# Substitutions in a nanobody against a Sphingomonas winged helix-turn-helix protein

The target is a winged helix-turn-helix domain-containing protein from Sphingomonas.

Target sequence: MTLGDLRIDPVERRVEREGRAIALLPREYALLLHLARSAGRSIAREELLAAVWGLRFDPGTNVVEVHVSRLRAKLDRGFAAPMLVTDKGRGYRLIARADPQP

Starting nanobody, numbered sequentially along the chain: QVQLVESGGGLVQVGGSLRLSCVVSGSVSNILSEGWYRQAPGKRREMVADIDKNGSALYAGSVKGRFTISRDNAKKTSYLQMNNVKPEDTGVYYCRLLGDYSYWGQGTQVTVSS

The two are predicted to dock like this:
Amino acid sequence: MTLGDLRIDPVERRVEREGRAIALLPREYALLLHLARSAGRSIAREELLAAVWGLRFDPGTNVVEVHVSRLRAKLDRGFAAPMLVTDKGRGYRLIARADPQP
Amino acid sequence: QVQLVESGGGLVQVGGSLRLSCVVSGSVSNILSEGWYRQAPGKRREMVADIDKNGSALYAGSVKGRFTISRDNAKKTSYLQMNNVKPEDTGVYYCRLLGDYSYWGQGTQVTVSS
Repeated sequence: MTLGDLRIDPVERRVEREGRAIALLPREYALLLHLARSAGRSIAREELLAAVWGLRFDPGTNVVEVHVSRLRAKLDRGFAAPMLVTDKGRGYRLIARADPQP
Repeated sequence: QVQLVESGGGLVQVGGSLRLSCVVSGSVSNILSEGWYRQAPGKRREMVADIDKNGSALYAGSVKGRFTISRDNAKKTSYLQMNNVKPEDTGVYYCRLLGDYSYWGQGTQVTVSS
């Protein structure tokens, strides 16, 4: 699977951005994969809870936010063009190319 | 409203030193890292240095050992110490805050002369 500069190999569970390997923990990989399958769309916190954690209720913790932060730090740190964006009040979105005006 | 203001750019001789500063104003939550990026004419904006909230620094290979990034949390300021500068260090230097969004300064010009 290719999304802009991002390569995701689901067989080997490998992720590369601009040819640089990105080491993800299992939950971070699952989060990335769900976002990538819906690339360009804003995915609500509730959907991520259900899809990635199997939770159909609010656990009262910041588990989604913490994992999004960990994923963003691994995916976007050191790259000028962010790929993991926050849509305030709506959720999170993975984009193929940085939008100059998000 | 978040604003990043760079300062300290200018003309510097090859082998010389320059210190860039970036002051952050406004409220920003969930900051993951602060960084310095540069753009030479006709080239893409590229990372120079980045420091995360734990103080762990990353550097571009071309500046490793010559540049040092640091942060003063009390002053909400990051610094880029540029030592032993080379002509290829010439460009516009931008500070960047990575959090829920990417925030950028307006840039400061650094010109390395022979």

Every structure and binding outcome here comes from computation rather than measurement.

## 1. L32W, L58N and R96N

Nanobody L32 rests against target R72 and A73, L58 touches target R77, and R96 hydrogen-bonds to the backbone of target F79. What happens when all three change?

Result: Predicted binding is much weaker, with no reliable placement on the target. No single substitution can be blamed, and the starting design remains the current lead.

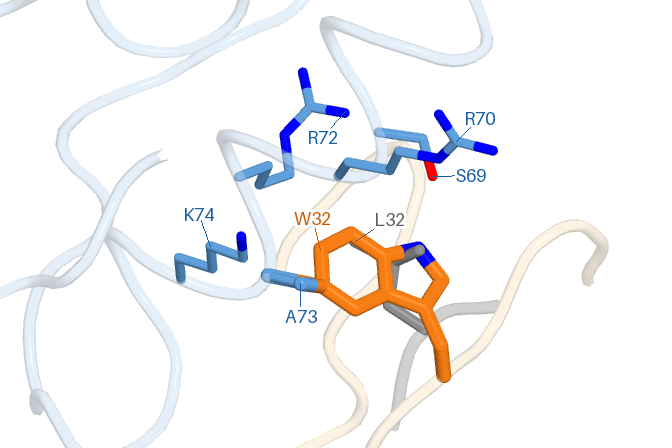
L32W is shown near target S69, R70, R72, A73 and K74, with the old side chain gray, the new one orange and target residues blue. These views use one predicted model apiece and draw its polar contacts as dashes; the discussion ignores those that don't recur across predictions.

## 2. D52Y

In the nanobody's CDR2 loop, D52 lies against target R77 and forms a salt bridge with it. How does tyrosine compare?

Result: The modelled interface deteriorates sharply, leaving no trustworthy complex. Losing the negative charge beside arginine probably hurts, and the ring may add crowding.

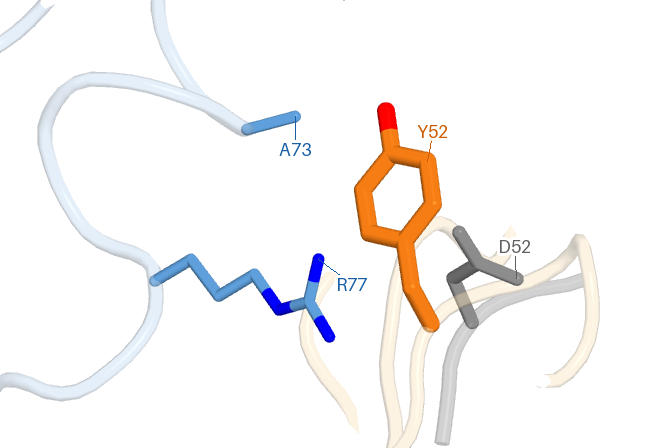
D52Y is shown with target A73 and R77.

## 3. I51V, L58T and L98Y

Nanobody I51 grazes target R77, L58 leans on it, and L98 contacts target R72, D76 and R77. What do two smaller side chains and one larger one do?

Result: This variant is predicted to bind far worse, and its position is uncertain. Tyrosine may crowd the target helix, but its effect is not isolated.

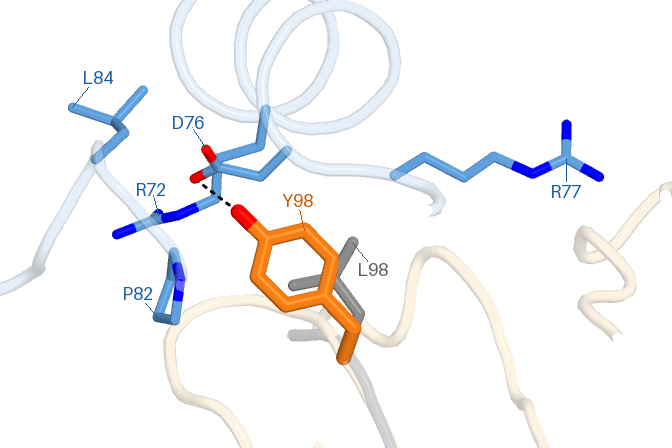
L98Y appears among target R72, D76, R77, P82 and L84.

## 4. S56A

Nanobody S56 makes a backbone hydrogen bond to target R77. Does removing its hydroxyl matter?

Result: Predicted binding is about the same. Alanine keeps the backbone bond, suggesting that the hydroxyl is dispensable. The substitution is not carried forward.

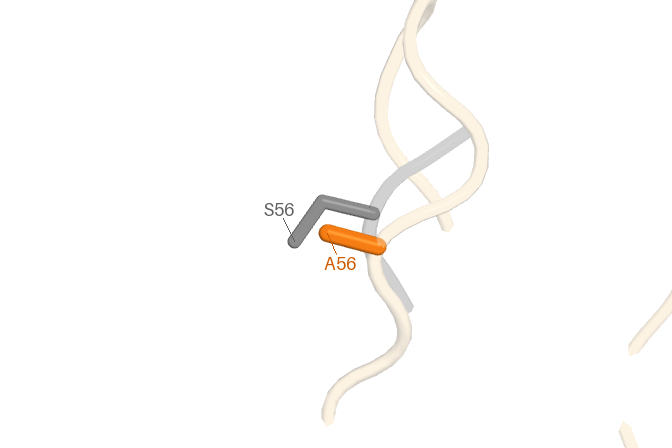
S56A is shown with no target residue near enough to draw.

## 5. D52Q

Nanobody D52 pairs its charge with target R77. What does polar but neutral glutamine do here?

Result: Predicted binding is weaker. Q52 still touches R77, but a hydrogen bond replaces the salt bridge. Nanobody S33 loses its R77 contact, while nanobody R44 gains a salt bridge to target E18. Together with D52Y, this suggests that the charge at position 52 matters.

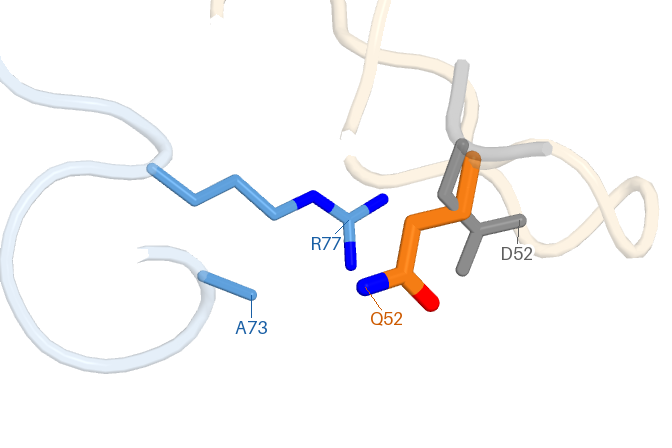
D52Q is drawn beside target A73 and R77.

## 6. D50L, A57S and Y101L

Nanobody D50 holds target R77 through a salt bridge and a backbone hydrogen bond, A57 skims R77, and Y101 rests on target T86. How does replacing them play out?

Result: The variant is predicted to bind much worse and cannot be placed reliably. Removing the D50 charge is a plausible cause, though the other substitutions may contribute.

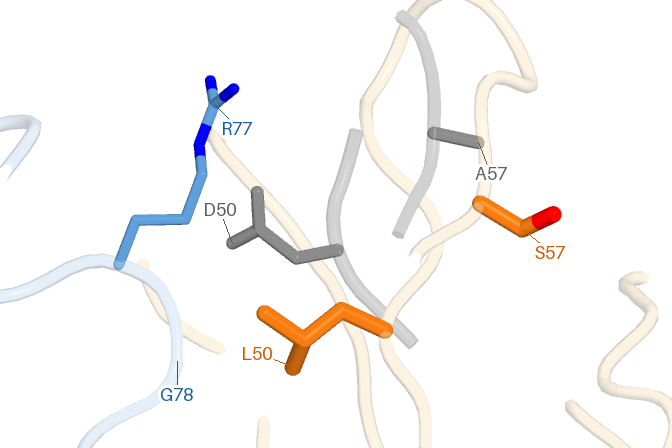
D50L and A57S are shown with target R77 and G78.

## 7. R96F

In CDR3, nanobody R96 donates a hydrogen bond to the backbone of target F79. What follows from phenylalanine here?

Result: Predicted binding falls steeply, and no convincing complex emerges. The phenyl ring cannot donate that bond, which likely contributes to the loss.

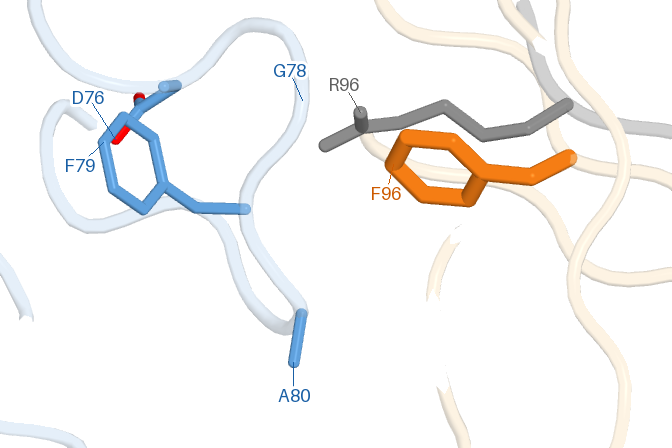
R96F appears beside target D76, G78, F79 and A80.

## 8. D50Y

Nanobody D50 joins D52 in pairing with target R77. How does an aromatic residue fare in its place?

Result: Modelled binding is far weaker, with the bound arrangement unresolved. One aspartate may be too little for R77, or tyrosine may be too bulky.

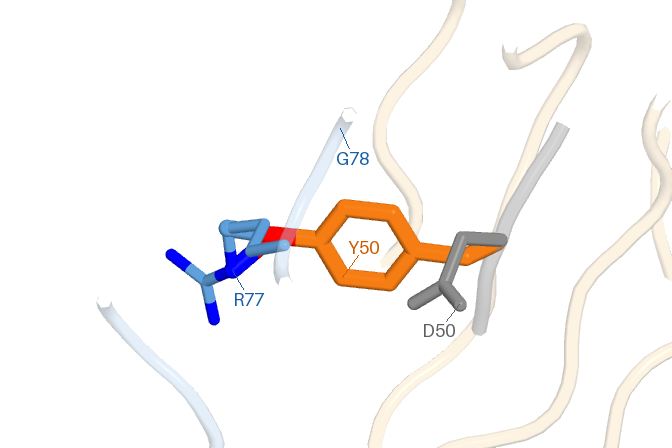
D50Y is shown with target R77 and G78.

## 9. S33N, L58S and R96Y

Nanobody S33 and L58 both touch target R77, while R96 bonds to the target's F79 backbone. What does this combination do?

Result: The modelled interface deteriorates greatly, and its contacts cannot be read with confidence. This fits the other replacements of R96, although S33N and L58S may share responsibility.

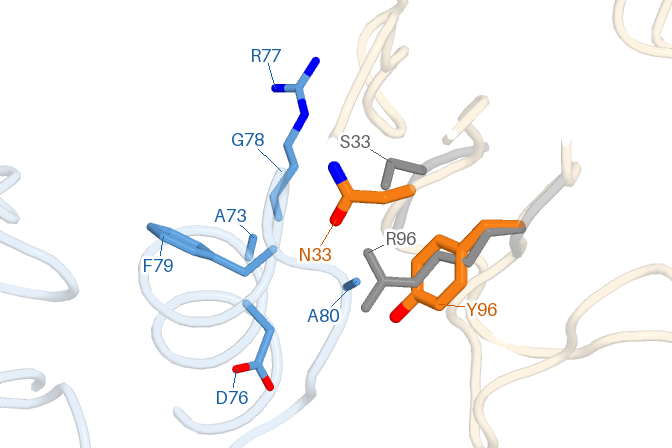
R96Y and S33N are overlaid on the earlier design's pose, near target A73, D76, R77, G78, F79 and A80.

## 10. A57L

Nanobody A57 makes only glancing contact with target R77. What does a larger hydrophobic side chain change?

Result: Predicted binding is stronger, and A57L enters the current lead. L57 still only grazes R77, while framework R44 gains a salt bridge to target E18. That bridge also appears with D52Q, so the contacts do not clearly explain the gain.

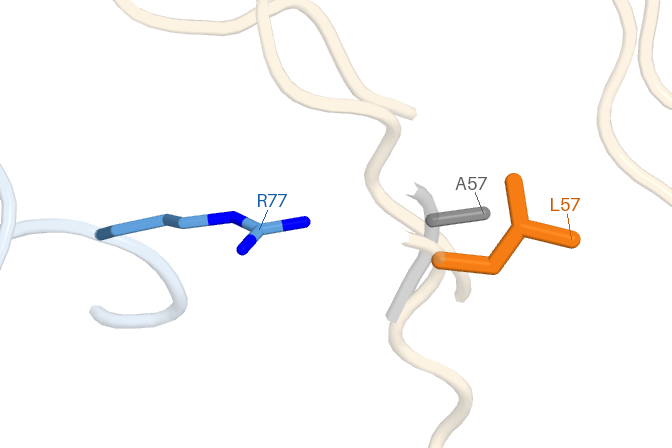
A57L is drawn with target R77.

## 11. L58F

Nanobody L58 lies against target R77. How does phenylalanine, also hydrophobic, compare?

Result: It is predicted to bind far worse than the current lead. F58 hardly reaches R77, perhaps because a rigid ring cannot settle against the arginine as leucine does.

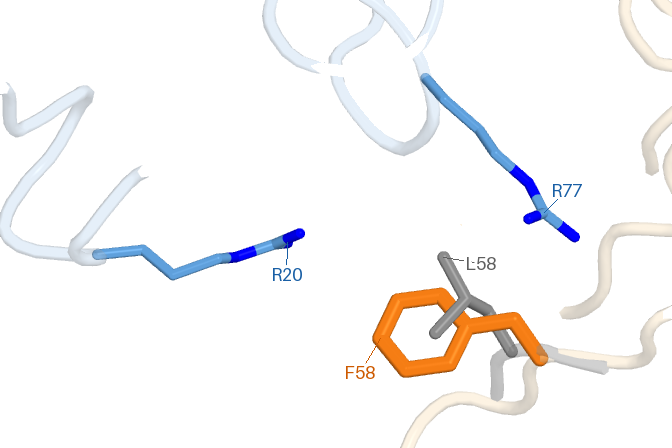
L58F appears with target R20 and R77.

## 12. Y101K

The ring of nanobody Y101, in CDR3, sits on T86 in a target strand. What happens with lysine?

Result: The modelled interface deteriorates. K101 finds no stable partner, nanobody L98 loses contact with target R72, and the bridge to target E18 disappears. A flexible, charged chain probably covers T86 less well than a broad ring.

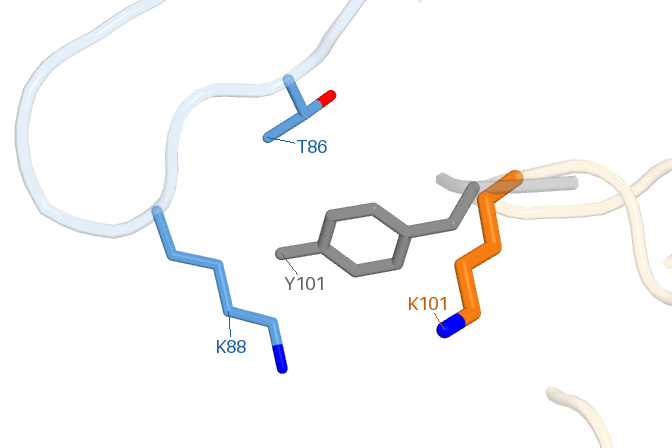
Y101K is shown near target T86 and K88.

## 13. L58G

What if nanobody L58, which leans on target R77, loses its side chain altogether?

Result: Predicted binding weakens, though less than with phenylalanine. G58 scarcely touches R77, so both variants suggest that close contact with this arginine is useful.

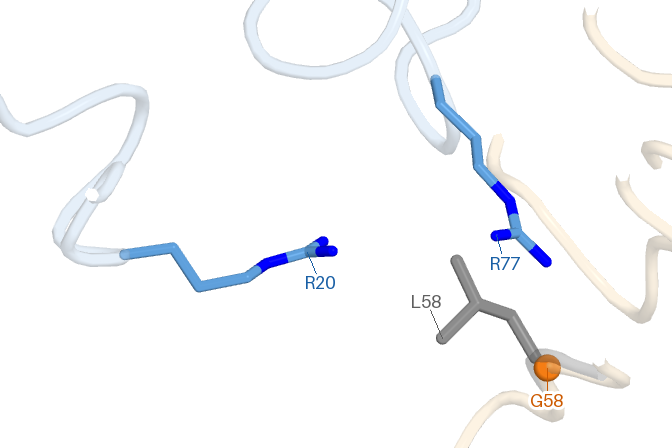
L58G is drawn with target R20 and R77.

## 14. S102L

Nanobody S102, in CDR3, just brushes P82 in a target loop. What does leucine do there?

Result: The modelled interface improves, and S102L joins A57L in the current lead. L102 now nestles against P82, probably covering proline's nonpolar ring better than serine can. Nanobody Y101 also gains contact with target K88, while the bridge to target E18 is lost.

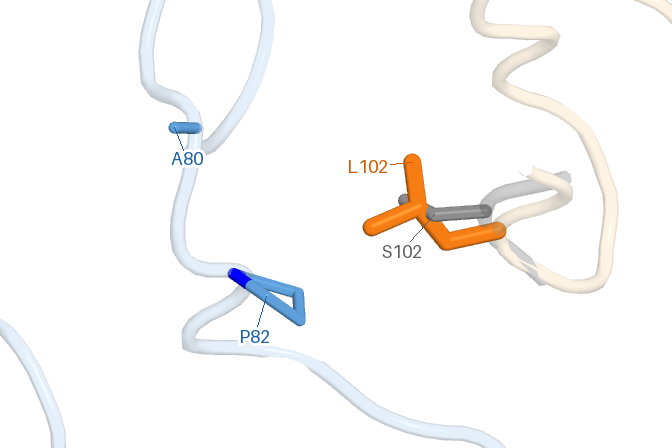
S102L appears beside target A80 and P82.

## 15. D50Y

Nanobody D50 still forms its salt bridge and backbone hydrogen bond with target R77. How does tyrosine fare in the updated lead?

Result: Again, predicted binding is much weaker and the placement unreliable. The two added leucines apparently do not relax the preference for a small acidic residue here.

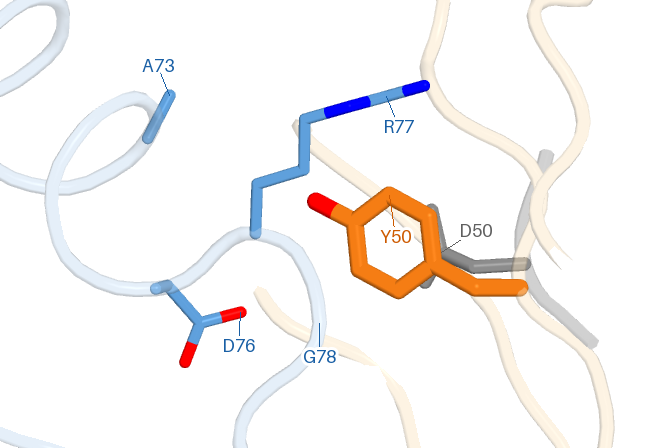
D50Y is shown among target A73, D76, R77 and G78.

## 16. L32T, L58W and G99E

Nanobody L32 contacts target R72 and A73, L58 meets target R77, and G99 now lightly touches target R72. What comes of changing them together?

Result: The variant is predicted to bind far worse, with no dependable bound structure. Tryptophan may repeat the trouble phenylalanine has at position 58, but the three effects cannot be separated.

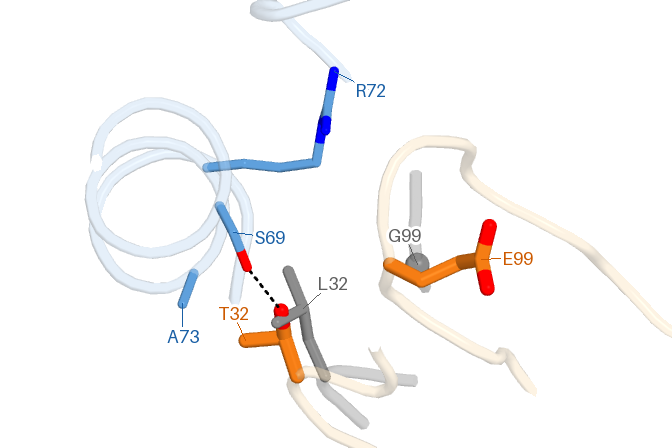
L32T and G99E are drawn with target S69, R72 and A73.

## 17. D100L

Nanobody D100 makes backbone hydrogen bonds to target R72 and T86. Does the identity of its side chain matter?

Result: Predicted binding drops sharply. L100 keeps the bond to T86 and rests against it, but loses the bond to R72. Removing a negative charge near that arginine may be the larger cost.

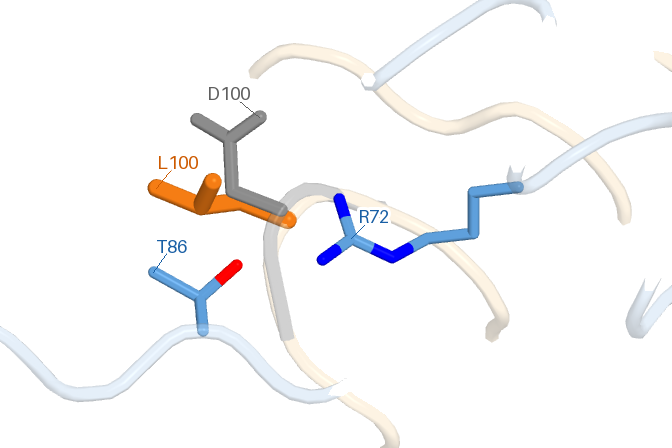
D100L appears with target R72 and T86.

## 18. S33D, L58Q and D100E

Nanobody S33 and L58 contact target R77, and D100 bonds to target R72 and T86. How do aspartate, glutamine and glutamate compare?

Result: This variant is predicted to bind better, and all three substitutions enter the current lead. Q58 stays against R77, whereas D33 only skims it. The bridge to target E18 returns, while nanobody L98 and Y101 lose contact with target R77 and K88, respectively.

E100 touches T86 and makes a backbone bond to it, just as L100 does, so those contacts cannot explain the contrast. Keeping one negative charge and adding another may suit this arginine-rich surface, but no substitution can be credited alone.

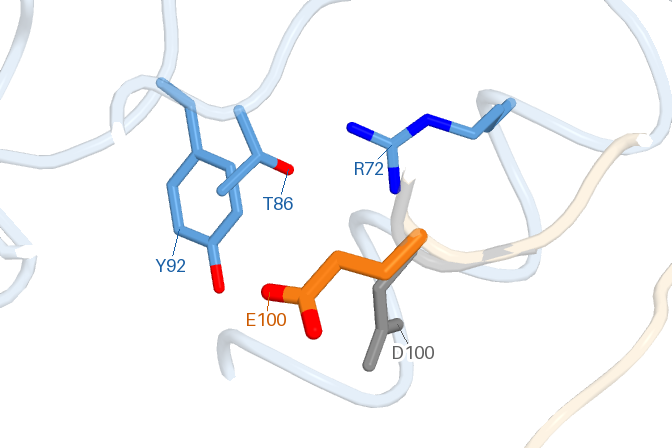
D100E is shown with target R72, T86 and Y92.

## 19. Y101I

Nanobody Y101 still lies on target T86. What does branched, nonpolar isoleucine do in its place?

Result: Predicted binding is weaker, so tyrosine stays. I101 makes no lasting target contact, nanobody E100 loses its bond to T86, and nanobody R45 leaves target A80. As with lysine, the missing ring is a likely cause.

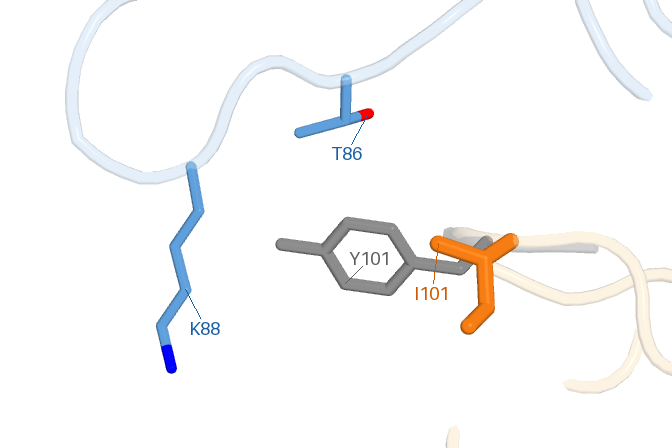
Y101I is drawn near target T86 and K88.

## What does this target want from a binder?

Variant 18 is the best design overall, with far stronger predicted binding than the start. It carries S33D, A57L, L58Q, D100E and S102L.

Final sequence: QVQLVESGGGLVQVGGSLRLSCVVSGSVSNILDEGWYRQAPGKRREMVADIDKNGSLQYAGSVKGRFTISRDNAKKTSYLQMNNVKPEDTGVYYCRLLGEYLYWGQGTQVTVSS

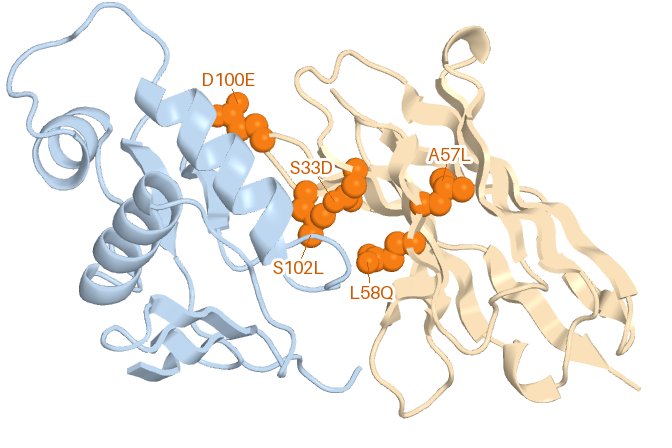
The final complex shows the target in pale blue and the nanobody in pale orange, with side chains that differ from the start as orange spheres.

The predictions favor surrounding target R77 with aspartates at nanobody positions 50 and 52, plus a medium-sized leucine or glutamine at 58. In CDR3, they favor arginine at 96 to bond with the backbone of target D76 and F79, an acidic residue at 100 and tyrosine at 101 against target T86, and leucine at 102 against target P82. Leucine at 57 also helps, for unclear reasons.

In the final model, nanobody L32 and L98 cover the target helix around R72. Framework Y37, R45, M47 and W104 meet the target loop from G78 to A80, while Q39 and R44 reach target P102 and E18, though no variant tests these framework positions.

The predictions argue against neutralizing nanobody positions 50, 52 or 100, placing aromatic rings at 50, 52, 58 or 96, stripping the side chain from 58, or trading the ring at 101 for lysine or isoleucine.